# Editing an antibody Fv against a DUF4404 family protein

The target is a DUF4404 family protein from Bacteroidota, or possibly one domain of it. The site is largely helical and rich in arginine, with a short loop, a few acidic side chains and an exposed methionine.

Target sequence: MDALDLSRRLKVLRRTVEMLQTELRHGHMDDELVRRIDTQLEDGIATDPRSAGLRTQVDVLRESTLTPRPELLRDAIRACDKLKDAIEGVVSALR

Starting antibody Fv: VH: QVQLVQSGAEVKKPGASVKVSCKAFGYTSTNKPIHWVRQAPGQGLEWVGWINPNNGETNYAQKFQGRVTMTRDTSISTAYMELSRLRSDDTAVYYCARPDRDLDEFKYKEYWGQGTMVTVSS VL: DIQMTQSPSSVSASVGDRVTIACRASQSEDGTVNWYQQRPGKAPQLLIYANSFLASGVPSRFSGSGSGTDFTLTINSLQPEDFATYYCQQLEVGIATFGGGTKLEIK

In silico complex, binder last:
């Protein structure tokens, strides 16, 4: 996959993470967005060596969403921040 | 296109209760969070509370704790806010608002009801 | 509860001006700031969510910035329809708090 195509996929992933995080701030855990994140990761991002490291951060996010208790939503919000930072790091490295 | 329609204006005496409804039309099958916001005449916006229709969980601003109850009836896509032991400084327009994601634009939007005037006169 | 301090309480400006409105949260690491416009006699409308993202349908002359406790709303080319009151709101896991508002008057 060329770097421009990977960068586009990573920006879509970042925006999906932002949407999940916004839902979490309203107190709503959106399972559809979690599944979209997994699909986007497995569609070329996880298999490219430049972005394969993102799987660890997506796994942390997914684990934080498995318990749908309100007091744990803050953990999921923080996992979204970490994943967004990791995505931005990969995007910046592709310049 | 989603629209929120609120119940009509109410005039109440101090000590009474009021129950305001907020019905969603359009994409009415979603269980999106509902916020309630009030505005006294000539004043700013004040958050009253929030209900998550998925699990019925609520969170109320501290000043309303013990006087406000928020409920929903998902079968008719309607949320309710009941405020008890009314006093004259509860006179305000009460709004419901539903934040929602727009997956086509990857943006967020909010739907607001038209407002319900509640007048508490001694 | 979190307090939101919004300034100025009012501002006068001309069409075409750049206007900046400030908002300060008393604390929060997990919350974000939304910005609302309210025209006279109307319900509020969301302009900016999560500090800096334009809500759907909002013109690009509106922008938000800030992090931590200090946030700003900027209108880069003021139009006649922008005469309104503006509110910041902090949102943290279902808890929201509005600022006191800023009335924008057209000279």

Heavy-chain residues carry the prefix H: and light-chain residues L:, while target residues have none, so H26 is a target histidine. Numbering is sequential along each chain. Every structure and outcome here reflects a prediction model's view of the interface, not a laboratory measurement. Each round edits the incumbent, the best design so far.

## Round 1: L:D30W + L:T32Y

In CDR-L1, L:D30 forms a salt bridge with R78 and L:T32 rests against R25. Both become large aromatics. Under these edits, predicted affinity for the target goes down, and the starting design stays.

Neither new side chain can be placed reliably, so contacts cannot explain the loss. The added bulk may be too much for this loop.

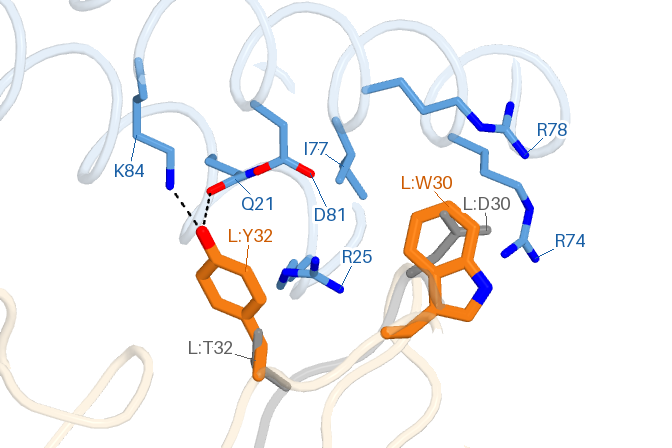
L:D30W + L:T32Y near R25, R74 and R78, with old side chains gray, new ones orange and target residues blue. In every panel, a dashed line is a polar contact in that particular model; the text goes by what most predictions agree on, which may be fewer bonds.

## Round 2: L:T32S

This edit removes a methyl group from the threonine beside R25 and keeps its hydroxyl. As a variant of the incumbent, L:T32S is predicted to be a stronger binder, and it is carried forward.

Serine still touches R25. Farther away, H:F106 reaches T16 and H:D100 no longer sits near the like charge of E23, although H:P33 loses H28 and H:W50 loses its hydrogen bond to H26. The smaller residue may let the Fv settle differently.

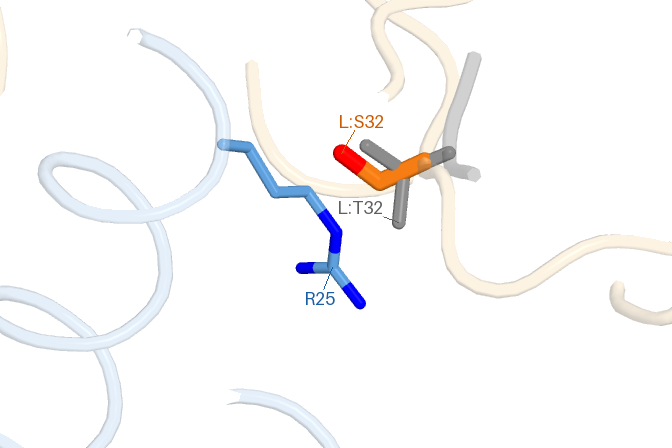
L:T32S beside R25.

## Round 3: H:P33T + L:L91N

H:P33 in CDR-H1 lies against H26, and L:L91 in CDR-L3 touches R25 and H26. Both become polar. For this variant, the predicted binding affinity declines.

H:T33 hydrogen-bonds to the G27 backbone, while L:N91 keeps only H26. The hydrogen bond from H:H35 shifts from the H26 side chain to its backbone, and H:Y108 trades a bond to E23 for one to H26. The fit around H26 seems disturbed, though either edit could be responsible.

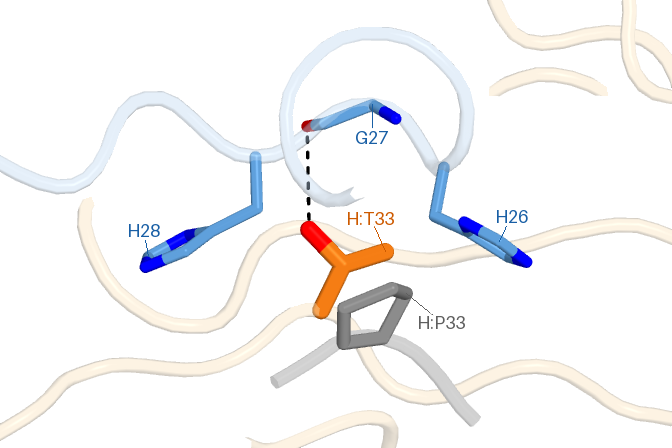
H:P33T with H26, G27 and H28.

## Round 4: L:L91N

The leucine against R25 and H26 now becomes asparagine on its own. Relative to the incumbent, L:L91N makes the Fv a much poorer predicted binder.

Asparagine touches both residues and even hydrogen-bonds to H26, but H:P33, H:H35 and H:P99 all lose their hold on that histidine. Leucine probably helps seat H26 against the heavy chain. A new hydrogen bond can cost more than it brings if it draws its partner away from other neighbours.

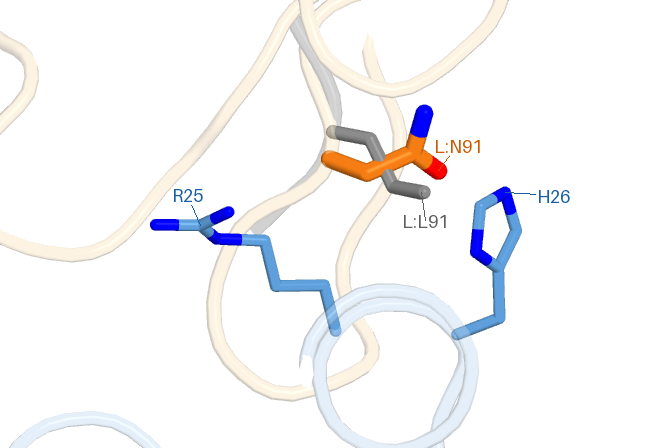
L:L91N with R25 and H26.

## Round 5: H:R101Y + L:F53R

H:R101 in CDR-H3 touches M19 and L33 and forms salt bridges with the target's D30 and E32. L:F53 in CDR-L2 lies against E18. Computed against the incumbent, the pair is positive for binding, and both edits are kept.

H:Y101 retains M19 and L33, adds E23 and hydrogen-bonds to D30. L:R53 forms a salt bridge with E18, despite the nearby positive charge of R14. Aromatic packing and better charge pairing are both plausible causes, and this round cannot separate them.

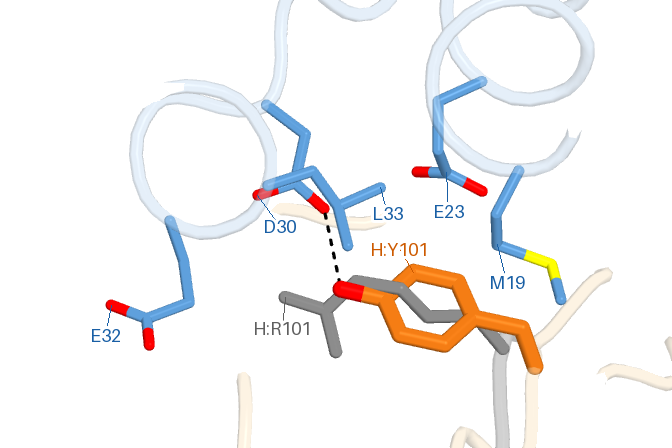
H:R101Y among M19, E23, D30, E32 and L33.

## Round 6: H:P33V + H:Y101R

Valine replaces the proline touching H26 and H28. Arginine returns in place of the tyrosine that meets M19, E23, L33 and D30. Under these edits, modelled affinity goes down sharply.

H:V33 touches only H28. H:R101 recovers its salt bridges but lacks the packing against E23 and L33, and H:F106 loses M19. Charge pairing apparently fails to make up for the lost packing, although the cost of each edit is unknown.

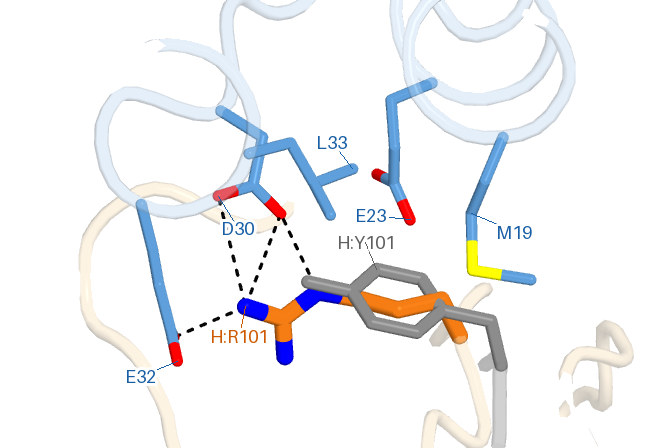
H:Y101R among M19, E23, D30, E32 and L33.

## Round 7: H:P99G + H:Y101R

The same return to arginine now comes with glycine at H:P99, a CDR-H3 residue that rests on H26. As a variant of the incumbent, this pair is predicted to be a weaker binder.

Glycine makes no lasting target contact, and H:P33 and H:H35 lose their interactions with H26. Arginine again pairs with D30 and E32, while H:F106 again loses M19. Removing proline may loosen the loop. Tyrosine looks preferable at H:101, but that position is never changed alone.

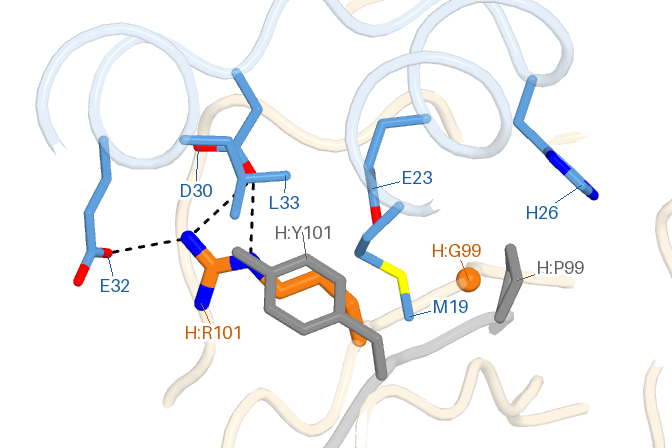
H:P99G + H:Y101R near M19, E23, H26, D30 and E32.

## Round 8: H:Y108F + L:L91N

H:Y108 in CDR-H3 lies across M19, T22 and E23 and hydrogen-bonds to E23. It loses its hydroxyl, while L:L91, beside R25 and H26, becomes asparagine. For this variant, the computed affinity declines.

Phenylalanine preserves the packing without the hydrogen bonds. The heavy chain's grip on H26 weakens much as in round 4, so L:L91N could account for the loss, leaving the hydroxyl's value unsettled.

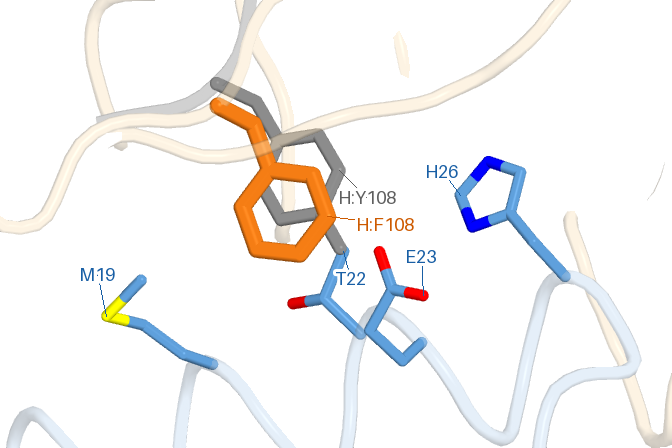
H:Y108F with M19, T22, E23 and H26.

## Round 9: H:N31H + H:P33H

Two CDR-H1 residues become histidine. H:N31 hydrogen-bonds to H28 through its backbone, and H:P33 touches H26 and H28. Relative to the incumbent, the pair makes an equivalent predicted binder and is not adopted.

Both new rings meet H28, and H:H33 also touches G27 and hydrogen-bonds to the H26 backbone. Meanwhile H:K32 loses its salt bridge with E23, and H:W50 leaves G27. Gains and losses may roughly cancel.

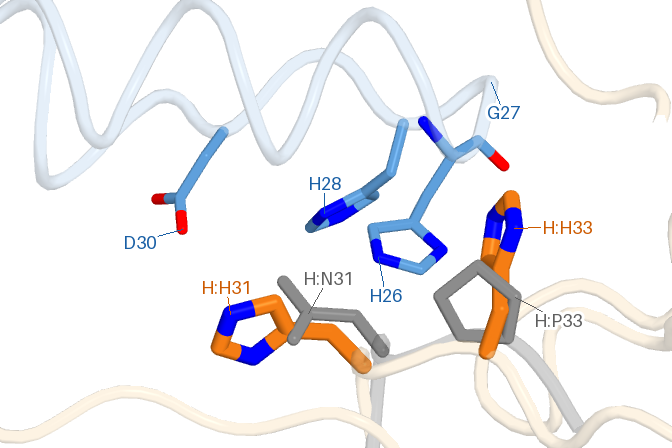
H:N31H + H:P33H beside H26, G27, H28 and D30.

## Round 10: H:F106N

H:F106 in CDR-H3 lays its ring against R15 and M19, and the edit substitutes a small amide. Compared with the incumbent, the computed outcome is strongly negative for binding.

Asparagine stays against R15 and hydrogen-bonds to it, but no longer reaches M19. H:P33 and H:H35 also lose H26. A polar contact seems a poor substitute for a broad hydrophobic face over the methionine.

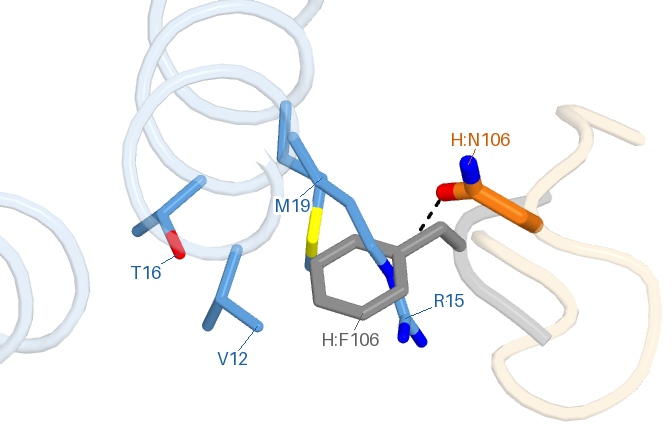
H:F106N with V12, R15, T16 and M19.

## Round 11: H:F106A

The same phenylalanine over R15 and M19 is now cut back to alanine. Under H:F106A, predicted affinity falls steeply.

Alanine touches R15 but misses M19, and the bond from H:H35 to H26 disappears again. Since both polar and nonpolar replacements fare badly, the missing ring is a likelier cause than asparagine's polarity.

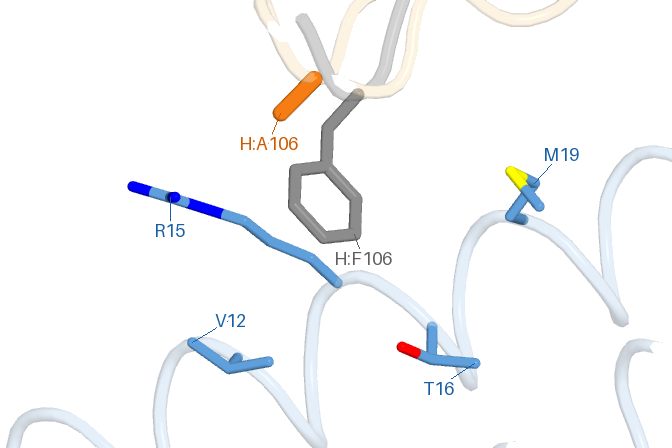
H:F106A with V12, R15, T16 and M19.

## Round 12: L:G94L

L:G94 in CDR-L3 makes a backbone-to-backbone hydrogen bond with R25, and the edit gives it a branched side chain. As a variant of the incumbent, L:G94L is predicted to bind about equally well, so glycine stays.

Leucine reaches P70 and R74, but neither it nor L:V93 keeps a backbone bond to R25. New packing appears to offset the lost hydrogen bonding.

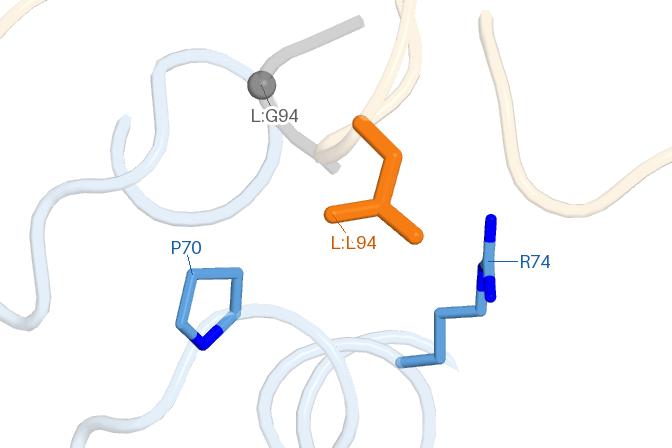
L:G94L near P70 and R74, with the old binder laid onto the new pose.

## Round 13: L:D30E + L:G31Q

L:D30 pairs with R78 and hydrogen-bonds to R25 through its backbone, while L:G31 only grazes R25. Both residues grow longer. For this variant, the expected affinity declines.

L:E30 still touches R78 but loses the salt bridge and the backbone bond, and it lies near the acidic D81. L:Q31 finds no stable partner. Keeping a charge may not be enough when extra length puts it beside a like charge.

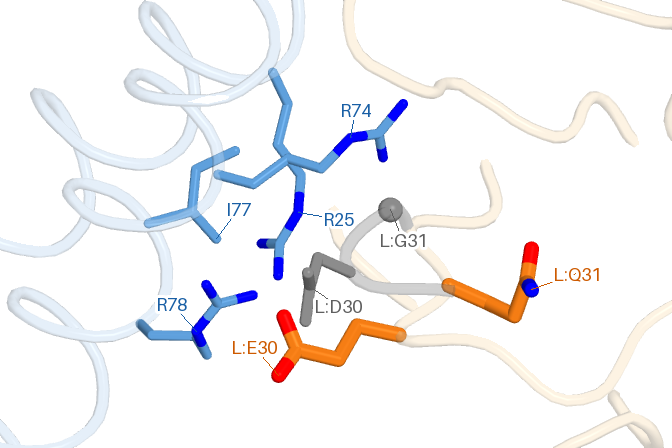
L:D30E + L:G31Q near R25, R74, I77 and R78.

## Round 14: H:P33M + L:D30T

Methionine replaces the proline against H26 and H28, and threonine replaces the aspartate paired with R78. Relative to the incumbent, these edits make the Fv a better predicted binder, and both are carried forward.

H:M33 keeps both histidines in reach. L:T30 retains the backbone bond to R25 and nestles against R74, I77 and R78, while neighbouring L:E29 takes over the R78 salt bridge. Broader packing with charge pairing preserved may explain the gain, though neither edit is tested alone.

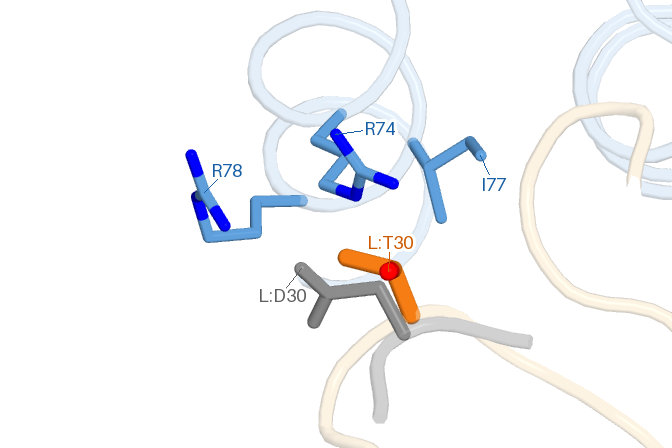
L:D30T with R74, I77 and R78.

## Round 15: L:E29L + L:T30N

Leucine replaces the glutamate now paired with R78, and asparagine replaces the threonine against R74, I77 and R78. Computed against the incumbent, the pair is negative for binding.

L:L29 has no persistent target contact. L:N30 keeps the backbone bond to R25 and hydrogen-bonds to D81 but gives up threonine's packing, and L:E92 loses its salt bridge with R74. Weaker engagement of these arginines is the likely cost.

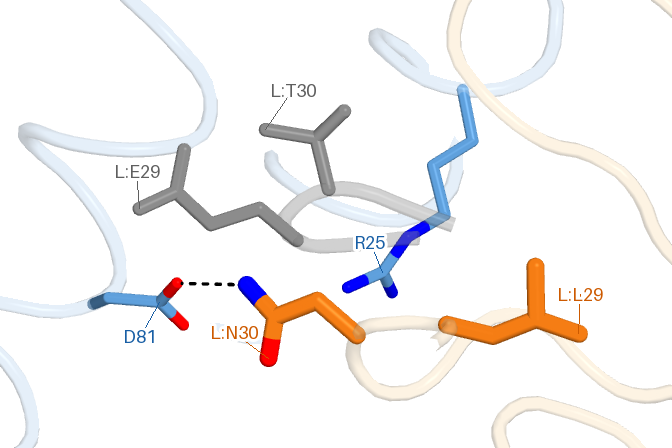
L:E29L + L:T30N near R25 and D81, with the old binder laid onto the new pose.

## Round 16: H:L103R

H:L103 in CDR-H3 leans on R36, and the edit swaps it for arginine. Under H:L103R, predicted affinity goes down by a wide margin.

The new positive charge sits close to that of R36. H:Y101 loses its hydrogen bond to D30, H:H35 loses its bond to H26, and H:M33 slips off that histidine. Repulsion probably unsettles the interface well beyond the edited position.

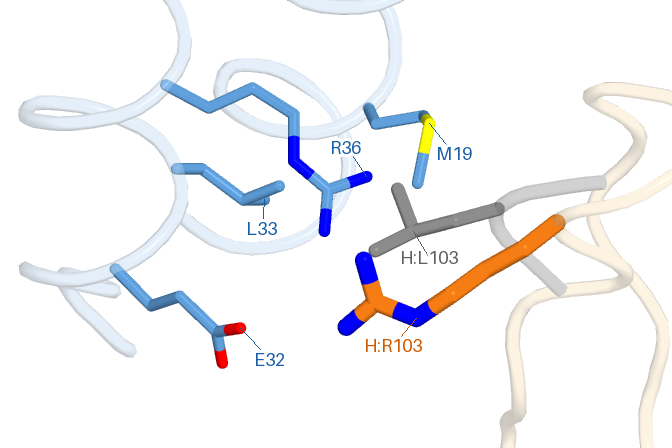
H:L103R with M19, E32, L33 and R36.

## Round 17: H:Y108P

Proline replaces the tyrosine that spans M19, T22 and E23 and hydrogen-bonds to E23. As a variant of the incumbent, H:Y108P is predicted to be a weaker binder.

Proline merely brushes T22. Losing the ring's packing and hydrogen bonds is the simplest explanation, and proline's constrained backbone may also alter the loop.

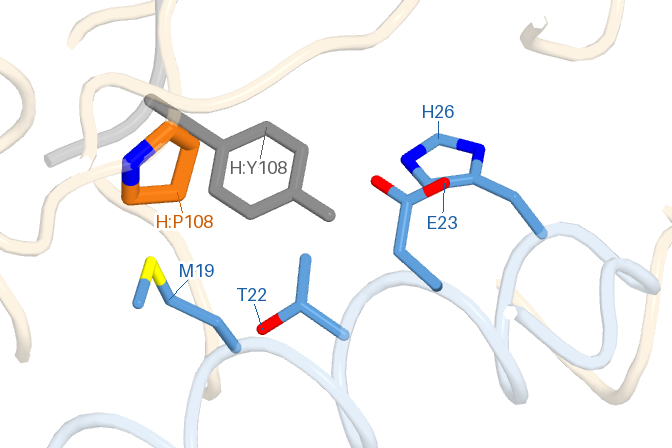
H:Y108P with M19, T22, E23 and H26.

## The resulting design

The best design overall is the incumbent from round 14, carrying H:P33M + H:R101Y + L:D30T + L:T32S + L:F53R. It is predicted to bind far better than the starting Fv, and its interface is modelled with confidence.

Final sequence: VH: QVQLVQSGAEVKKPGASVKVSCKAFGYTSTNKMIHWVRQAPGQGLEWVGWINPNNGETNYAQKFQGRVTMTRDTSISTAYMELSRLRSDDTAVYYCARPDYDLDEFKYKEYWGQGTMVTVSS VL: DIQMTQSPSSVSASVGDRVTIACRASQSETGSVNWYQQRPGKAPQLLIYANSRLASGVPSRFSGSGSGTDFTLTINSLQPEDFATYYCQQLEVGIATFGGGTKLEIK

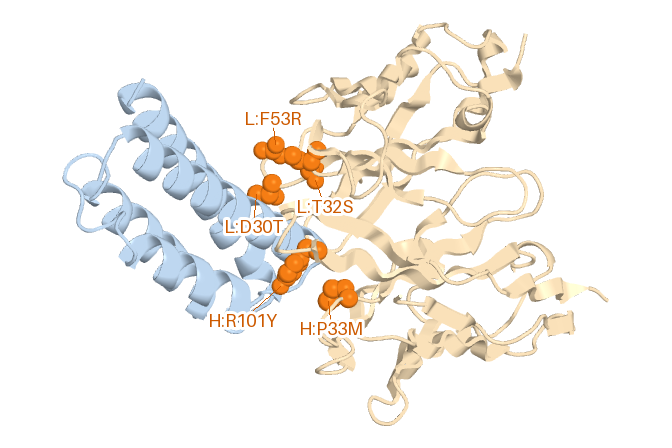
The whole final complex, with the target pale blue, the binder pale orange and side chains that differ from the start as orange spheres.

## What this target wants from a binder

The predictions favor aromatic side chains from CDR-H3 over the helix bearing M19. The clearest case is H:F106, where both smaller replacements are very costly. Tyrosines at H:101 and H:108 combine packing with hydrogen bonds to D30 and E23, respectively.

They also favor keeping H26 enclosed by the nonpolar L:L91, H:P99 and H:M33, with H:H35 bonded to its side chain. Every variant that loses this bond is predicted to bind less well, even when the edit lies elsewhere.

On the light chain, the favored pattern is compact serine at L:32 and threonine at L:30, with acidic L:E29 and L:E92 facing R78 and R74, and basic L:R53 facing E18. Of these, only the serine is supported by an edit made alone.

The predictions argue against a positive charge at H:103 beside R36, asparagine at L:91, proline at H:108 and added bulk across L:30 to L:32. Across the site, they generally favor preserving close packing over trading it for a new hydrogen bond.